# Fitting a Minibinder to a DUF2949 Domain

The chosen site on this DUF2949 domain-containing protein from Cyanobacteriota posed a problem of mixed chemistry. Aromatic and aliphatic side chains lay across helices and loops, interspersed with acids, amides and exposed backbone. A binder had to cover the nonpolar surface without stranding polar groups away from water.

Target sequence: MEFNSISTEFSQFLQQEIALSRDDLAVALNNRQSPGDPIPMLLWQYGLISRSQLQRIWDWLDAQIQFQFP

The starting minibinder, 83 residues long: SDEEKALLGGSSLPLRLMVLFWRLAQKAKDPEMVMALSRVAAENLSKSNEELIEAILEAAREYVTDPEDFEEFRRGLEYIVNN

Backbone model:
């Protein structure tokens, strides 16, 4: 996996459910300092989403893995 | 196999690691650790599973002082890296 790419499904979620603009998403992607920088953390650190939106994004990502961790 | 993982939910190792780190960060009330641990993971993804696990655990010691919480994290990390 590349830490710097996002899936079509994730991009659609961000734009439709979080109402993040394509330009705001591009700001986060263009300002990554490390390939390990998770996109949700960059969005939050740059003030493009609120803390509650950050939680909603991680809840969505957690649901995508469809496994319970032991 | 990769096909079995896709059938069972399709999650990649990096995604599983980031979700694990987020769960730990919520327990510790320290969201900044997600970034720190994710960077360590990215730096070590090309190494052996053992080396990847050890690097992440070493970094997590700075954030997790409760031995029970650390052991729970260790077990989860070993599970997702080795499966």
């Amino acid at each position: 996996m590349e830490f710097n790419s996002i899936s079509t499904e994730f991009s659609q979620f961000l734009q439709q459910e979080i109402a993040l603009s394509r330009d705001d998403l591009a700001v986060a992607l263009n300002n990554r300092q490390s390939p390990g920088d998770p996109i949700p953390m960059l969005l939050w650190q740059y003030g493009l989403i609120s803390r509650s939106q950050l939680q909603r994004i991680w809840d969505w990502l957690d649901a995508q893995i469809q496994f319970q961790f032991p | 196999s990769d096909e079995e993982k896709a059938l069972l939910g399709g999650s990649s190792l990096p995604l599983r690691l980031m979700v694990l780190f987020w769960r730990l960060a919520q327990k510790a009330k320290d969201p900044e650790m997600v970034m720190a641990l994710s960077r360590v993971a990215a730096e070590n993804l090309s190494k052996s599973n053992e080396e990847l696990i050890e690097a992440i655990l070493e970094a997590a010691r700075e954030y997790v002082t409760d031995p029970e919480d650390f052991e729970e994290f260790r077990r989860g990390l070993e599970y997702i890296v080795n499966n």

All structures here were computed, and the binding outcomes came from scoring those models, with nothing measured. Each candidate was made from the incumbent, the leading design at that point, and compared with it.

## P14A+L15M+M35I

P14A+L15M+M35I was predicted to weaken binding greatly. Binder P14 had rested against target F3, binder L15 against target I65, and binder M35 across target D37, P38, M41 and L42. Branched isoleucine may have fitted poorly where flexible methionine lay, but the candidate gave no reliable complex, and no single mutation could be blamed.

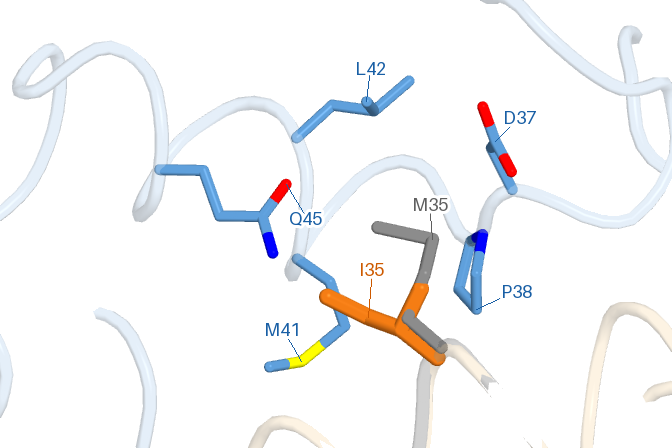
M35I overlaid on the earlier pose near target D37, P38, M41 and L42, with the old side chain gray, the new one orange and target residues blue. Each close-up shows one of several predicted models, with close polar atoms joined by dashes; the text follows the consensus of the predictions, so the two can differ.

## R23N

R23N left predicted binding about the same. Binder R23, on helix 2, had formed a salt bridge with target D62 and touched target F69, whereas the shorter, neutral asparagine kept no lasting contact. The ion pair apparently contributed little, perhaps because water competed for both charges. The incumbent kept arginine.

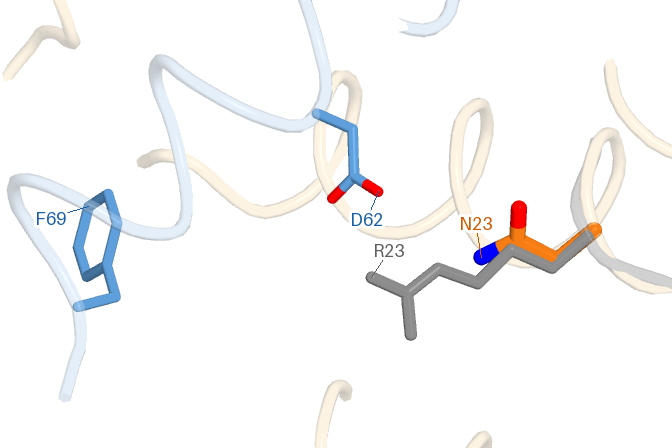
R23N beside target D62 and F69.

## W22Y

A large loss of predicted binding followed W22Y. The binder's helix 2 tryptophan had spanned target M41, R51, L54, Q55 and W58, and with tyrosine no dependable pose emerged. A smaller ring tipped by a hydroxyl probably could not replace the indole's broad face.

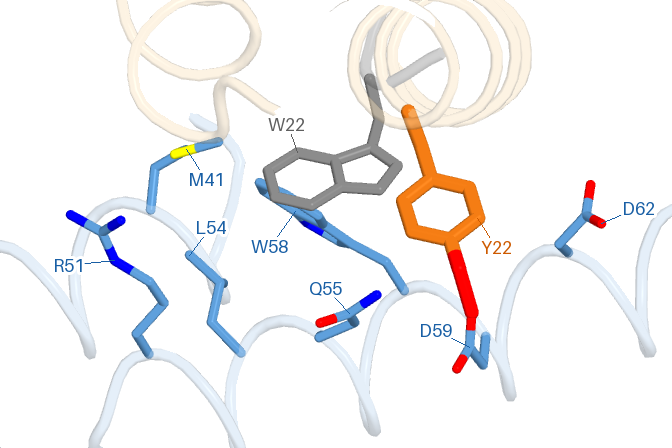
W22Y among target M41, R51, L54, Q55 and W58.

## V19A

V19A was predicted to weaken binding sharply. Binder V19, on helix 2, had nestled among target W58, L61, D62, I65 and F69. The alanine candidate could not be placed with confidence, plausibly because removing two methyl groups left this mostly nonpolar hollow underfilled.

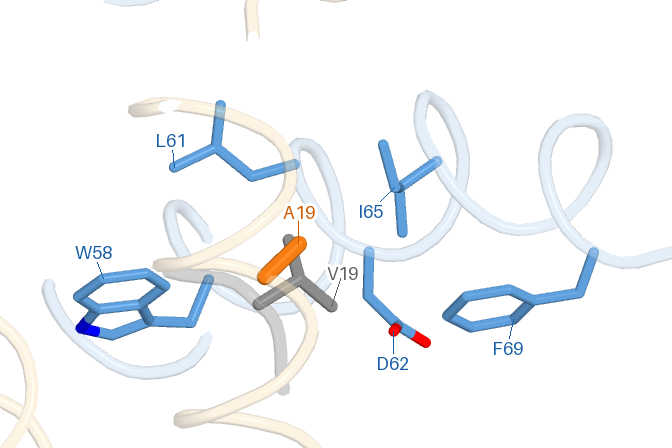
V19A with target W58, L61, D62, I65 and F69.

## R23Q+M35A+L45F

Together, R23Q+M35A+L45F weakened predicted binding severely and left the pose uncertain. The mutations removed binder R23's charge beside target D62, shortened binder M35 over target P38, M41 and L42, and enlarged binder L45 beside target F3. Since position 23 had tolerated asparagine, the other two were the likelier causes.

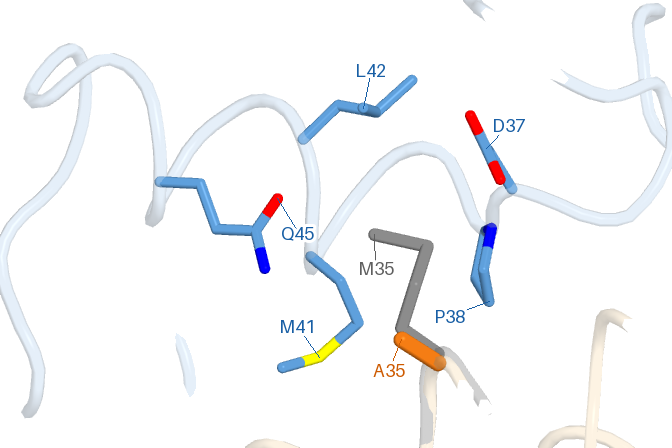
M35A overlaid on the earlier pose near target D37, P38, M41 and L42.

## L15S

With L15S, binding was predicted to weaken. The binder's helix 2 leucine had leaned on target I65, which serine only grazed. Binder V19 gained contact with target F67, while binder W22 lost target R51. A small hydroxyl side chain was presumably poor cover for an aliphatic surface.

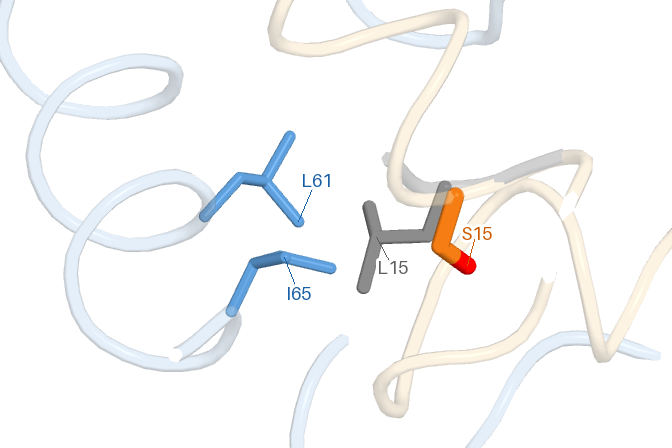
L15S near target L61 and I65.

## S38L

S38L was predicted to weaken binding substantially. Binder S38, on helix 3, had sat against target P38, and leucine yielded no trustworthy complex. Although leucine suits a proline ring chemically, there was probably too little room for it.

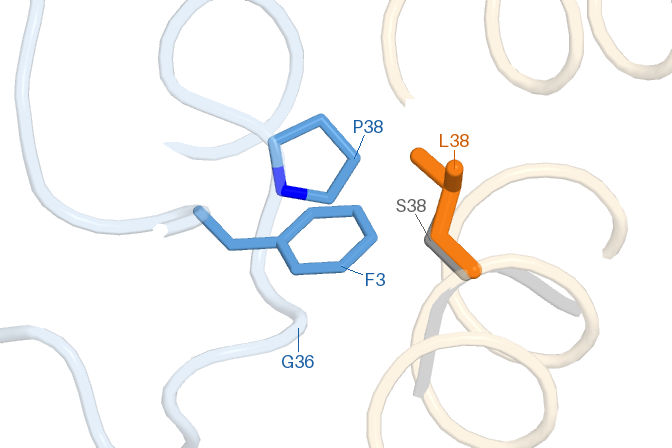
S38L overlaid on the earlier pose near target F3, G36 and P38.

## V19M

Predicted binding fell steeply with V19M. The binder's compact valine had fitted among target W58, L61, I65 and their neighbours, but methionine produced no convincing arrangement. With both a smaller and a longer side chain disfavored, this hollow appeared to select for shape as well as hydrophobicity.

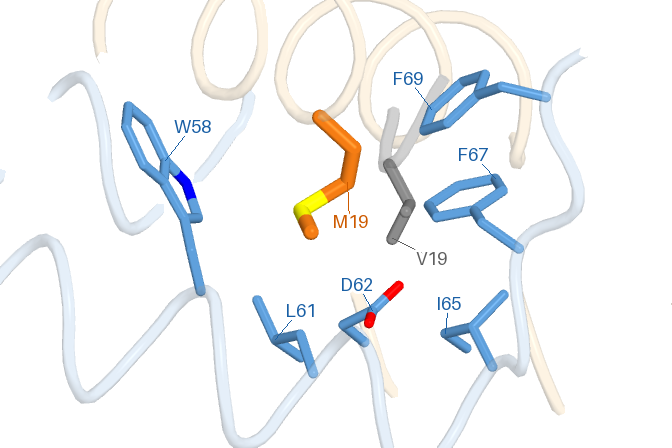
V19M with target W58, L61, D62, I65, F67 and F69.

## R39N

For R39N, the prediction was much weaker binding. Binder R39 had reached from helix 3 to a target loop, touching S34 and forming a salt bridge with D37. Asparagine lacked both the reach and the charge, which may explain why no firm pose emerged. The same substitution had cost little at binder position 23, so the value of an arginine evidently depended on its setting.

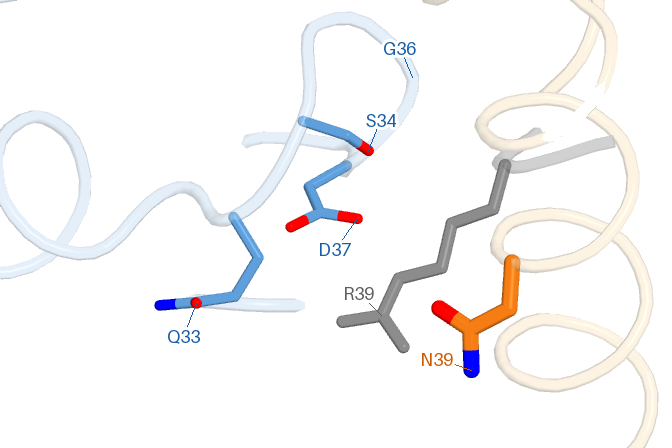
R39N near target Q33, S34, G36 and D37.

## P14N+S38D+A42R

P14N+S38D+A42R was predicted to weaken binding markedly. Binder P14 and A42 had both touched target F3, and binder S38 had met target P38. Polar and charged groups could have been costly against those nonpolar rings, and the new aspartate may have repelled target D37. Without a reliable pose, these effects could not be separated.

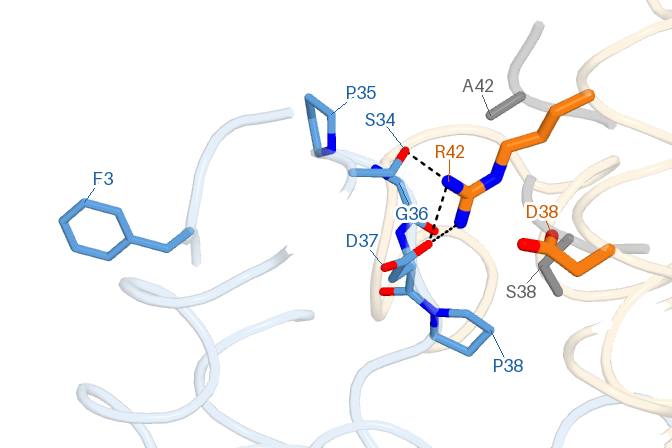
A42R and S38D near target F3, D37 and P38.

## P31M+M35S+R39T

The combination P31M+M35S+R39T brought a large predicted weakening and no credible complex. Along the binder's helix 3, it replaced the proline against target W44, the methionine over target M41 and L42, and the arginine paired with target D37. Losing the arginine might have sufficed, given R39N, but the other mutations could also have contributed.

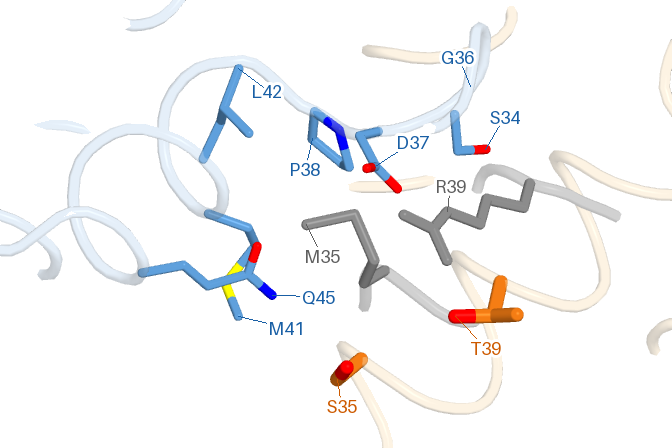
M35S and R39T near target S34, D37, P38, M41 and L42.

## M18H

M18H was predicted to strengthen binding. Like the methionine on the binder's helix 2, histidine touched target F3, P38 and W58, and it added a hydrogen bond to the backbone of target G36. Its ring apparently preserved the packing while satisfying a polar group in the loop. Although binder V34 lost target W58 and binder R39 lost target S34, this candidate became the incumbent.

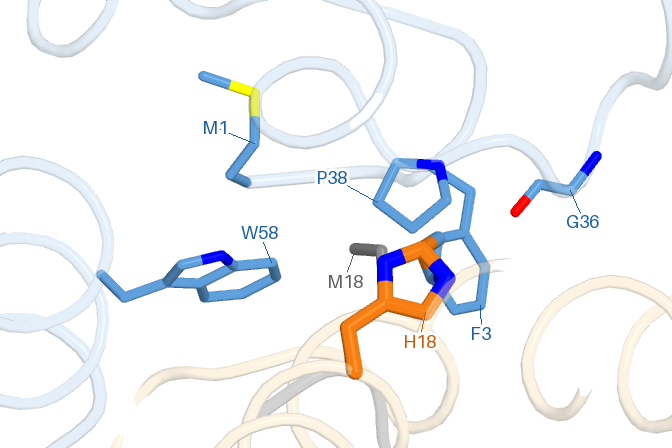
M18H among target F3, G36, P38 and W58.

## E4D

E4D made no appreciable difference to predicted binding. The glutamate on the binder's helix 1 had no persistent partner, and aspartate merely brushed target S7. Shortening an acid at the margin seemed to matter little, and the mutation was not retained at this step.

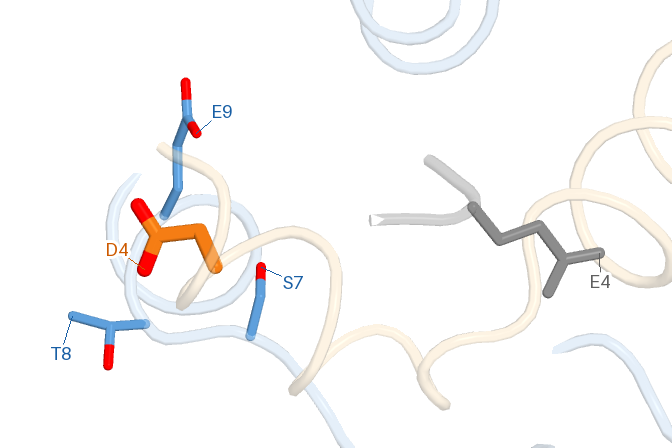
E4D near target S7, T8 and E9, with the old binder overlaid on the new pose.

## R16A+M35H+Y79R

Binding was predicted to weaken greatly with R16A+M35H+Y79R. Binder R16 had lain against target F67, binder M35 across target D37, P38, M41 and L42, and binder Y79 against target P70. No secure pose remained. Every candidate that replaced M35 had fared badly, but always with other mutations present, so its importance remained an inference.

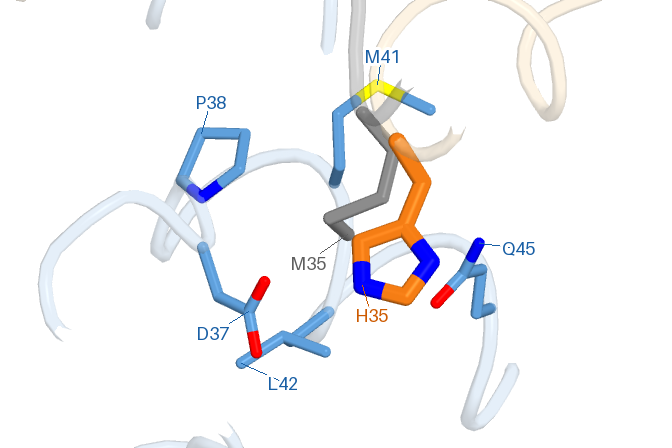
M35H near target D37, P38, M41 and L42.

## S46G

S46G strengthened predicted binding and was carried forward. Neither serine nor glycine at this binder loop position made a sustained target contact. The pose shifted, however: binder S12 met target P35 and hydrogen-bonded to its backbone, while binder S38 lost target P38. Glycine's backbone freedom may have allowed the adjustment, though no local contact explained the gain.

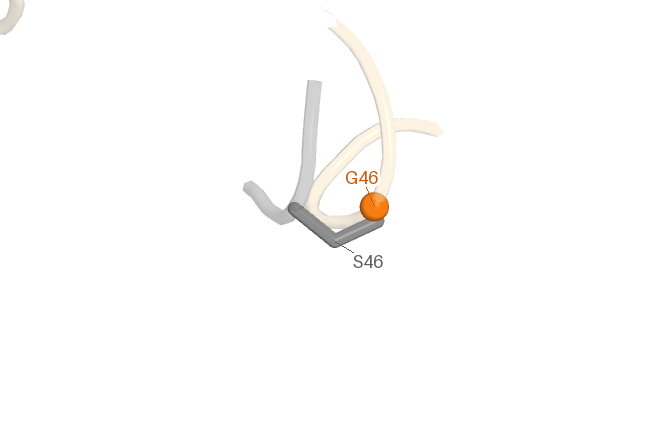
S46G, with no target residue near enough to be drawn.

## E4D+S12P+P14M

E4D+S12P+P14M was predicted to strengthen binding, and the candidate became the incumbent. Binder D4 touched target S7 and hydrogen-bonded to target S11, where glutamate had lacked a partner. Binder P12 gave up serine's hydrogen bonds to the backbone of target P35 and G36 and settled against target F3. Binder M14 reached target G36, whereas the proline had by then lost regular contact.

The pose shifted again, bringing binder K5 against target F3 and binder L7 against target F10 and S11, while binder L13, L15 and R16 each lost a contact. Closer engagement of helix 1 plausibly outweighed those losses. E4D alone had been neutral in an earlier design, and no single mutation could be credited.

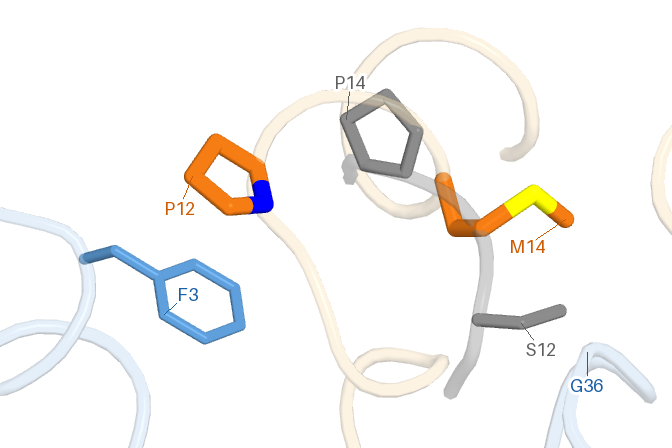
S12P and P14M near target F3 and G36, with the old binder overlaid on the new pose.

## K5E

Predicted binding was essentially unchanged by K5E. Glutamate kept binder K5's contact with target F3 but lost its hydrogen bond to target N4. That contact probably relied on the methylene groups both side chains share, leaving the charge unimportant. Lysine stayed.

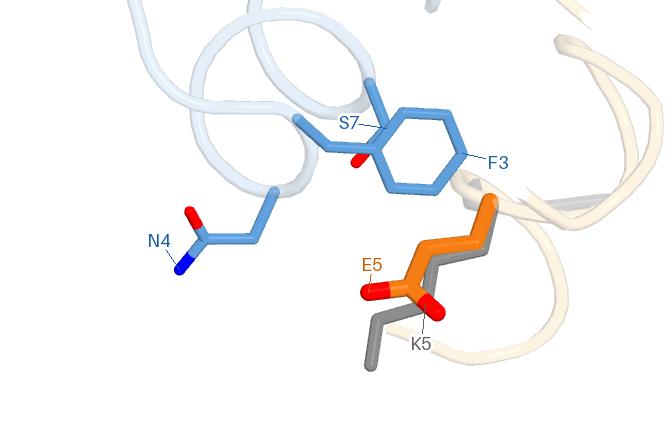
K5E near target F3, N4 and S7.

## L8R+R39N+E72Q

L8R+R39N+E72Q was predicted to weaken binding by a wide margin. Binder L8 had nested among target F3, I6, S7 and F10, but arginine only skimmed target S5 and I6, and binder D4 and K5 lost contacts too. Binder N39 hardly reached target S34 and D37, forfeiting arginine's salt bridge to D37 and hydrogen bond to target Q33. Binder position 72 stayed clear of the target in both forms. R39N had been damaging alone, and a charge on the nonpolar patch may have added to the loss.

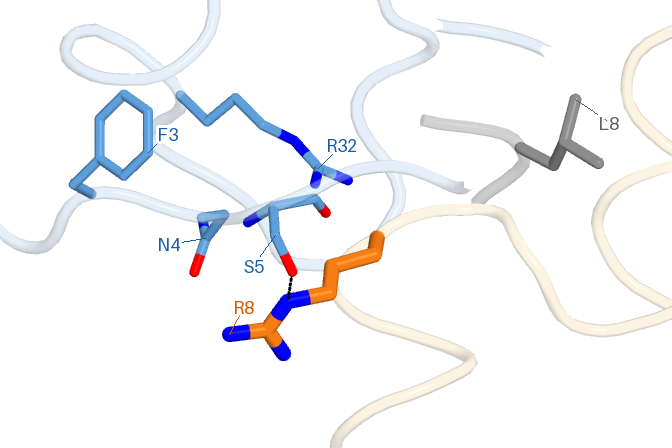
L8R near target F3, N4, S5 and R32, with the old binder overlaid on the new pose.

## W22L

W22L weakened predicted binding. Leucine touched target W58 and L61 but abandoned the binder tryptophan's contacts with target M41, R51, L54 and Q55. Binder H18 also lost target W58, although binder Q26 gained it. As with tyrosine, a smaller side chain seemed unable to cover this surface, and tryptophan stayed.

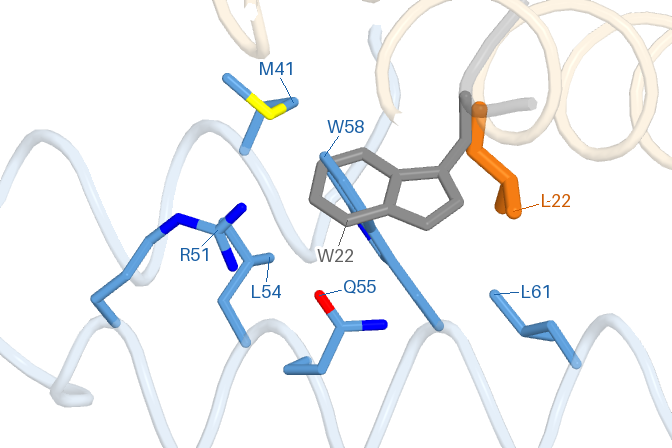
W22L among target M41, R51, L54, Q55, W58 and L61.

## The resulting design

The best design carried E4D+S12P+P14M+M18H+S46G. It was predicted to bind far more strongly than the starting design, with a confidently modelled interface.

Its sequence: SDEDKALLGGSPLMLRLHVLFWRLAQKAKDPEMVMALSRVAAENLGKSNEELIEAILEAAREYVTDPEDFEEFRRGLEYIVNN

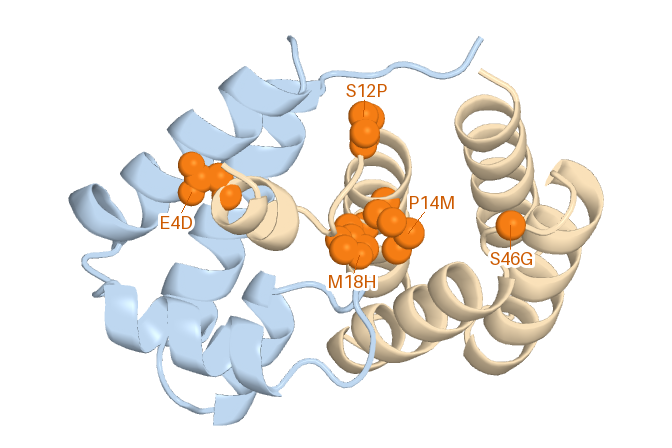
The whole final complex, with the target pale blue, the binder pale orange and side chains that differ from the start as orange spheres.

## What this target asked of a binder

The predictions favored a closely fitted helix 2 around target W58: broad tryptophan at binder position 22, compact valine at 19, nonpolar leucine at 15, and histidine at 18 to combine packing with a hydrogen bond to the target G36 backbone. On helix 3, they favored a small residue at binder position 38 and a long, positive arginine at 39 facing target D37. Methionine at binder position 35 looked worth keeping, although it was never tested alone.

The favored design also laid binder L7, L8 and P12 on the nonpolar patch around target F3 and F10, had D4 and M14 at the edges, and used glycine in the loop at 46. Of these, only the glycine's benefit was isolated. Binder positions 5 and 23 tolerated changes of charge. The predictions argued against shrinking binder W22, resizing V19, making L15 small and polar, crowding position 38 or replacing R39 with a short, neutral side chain.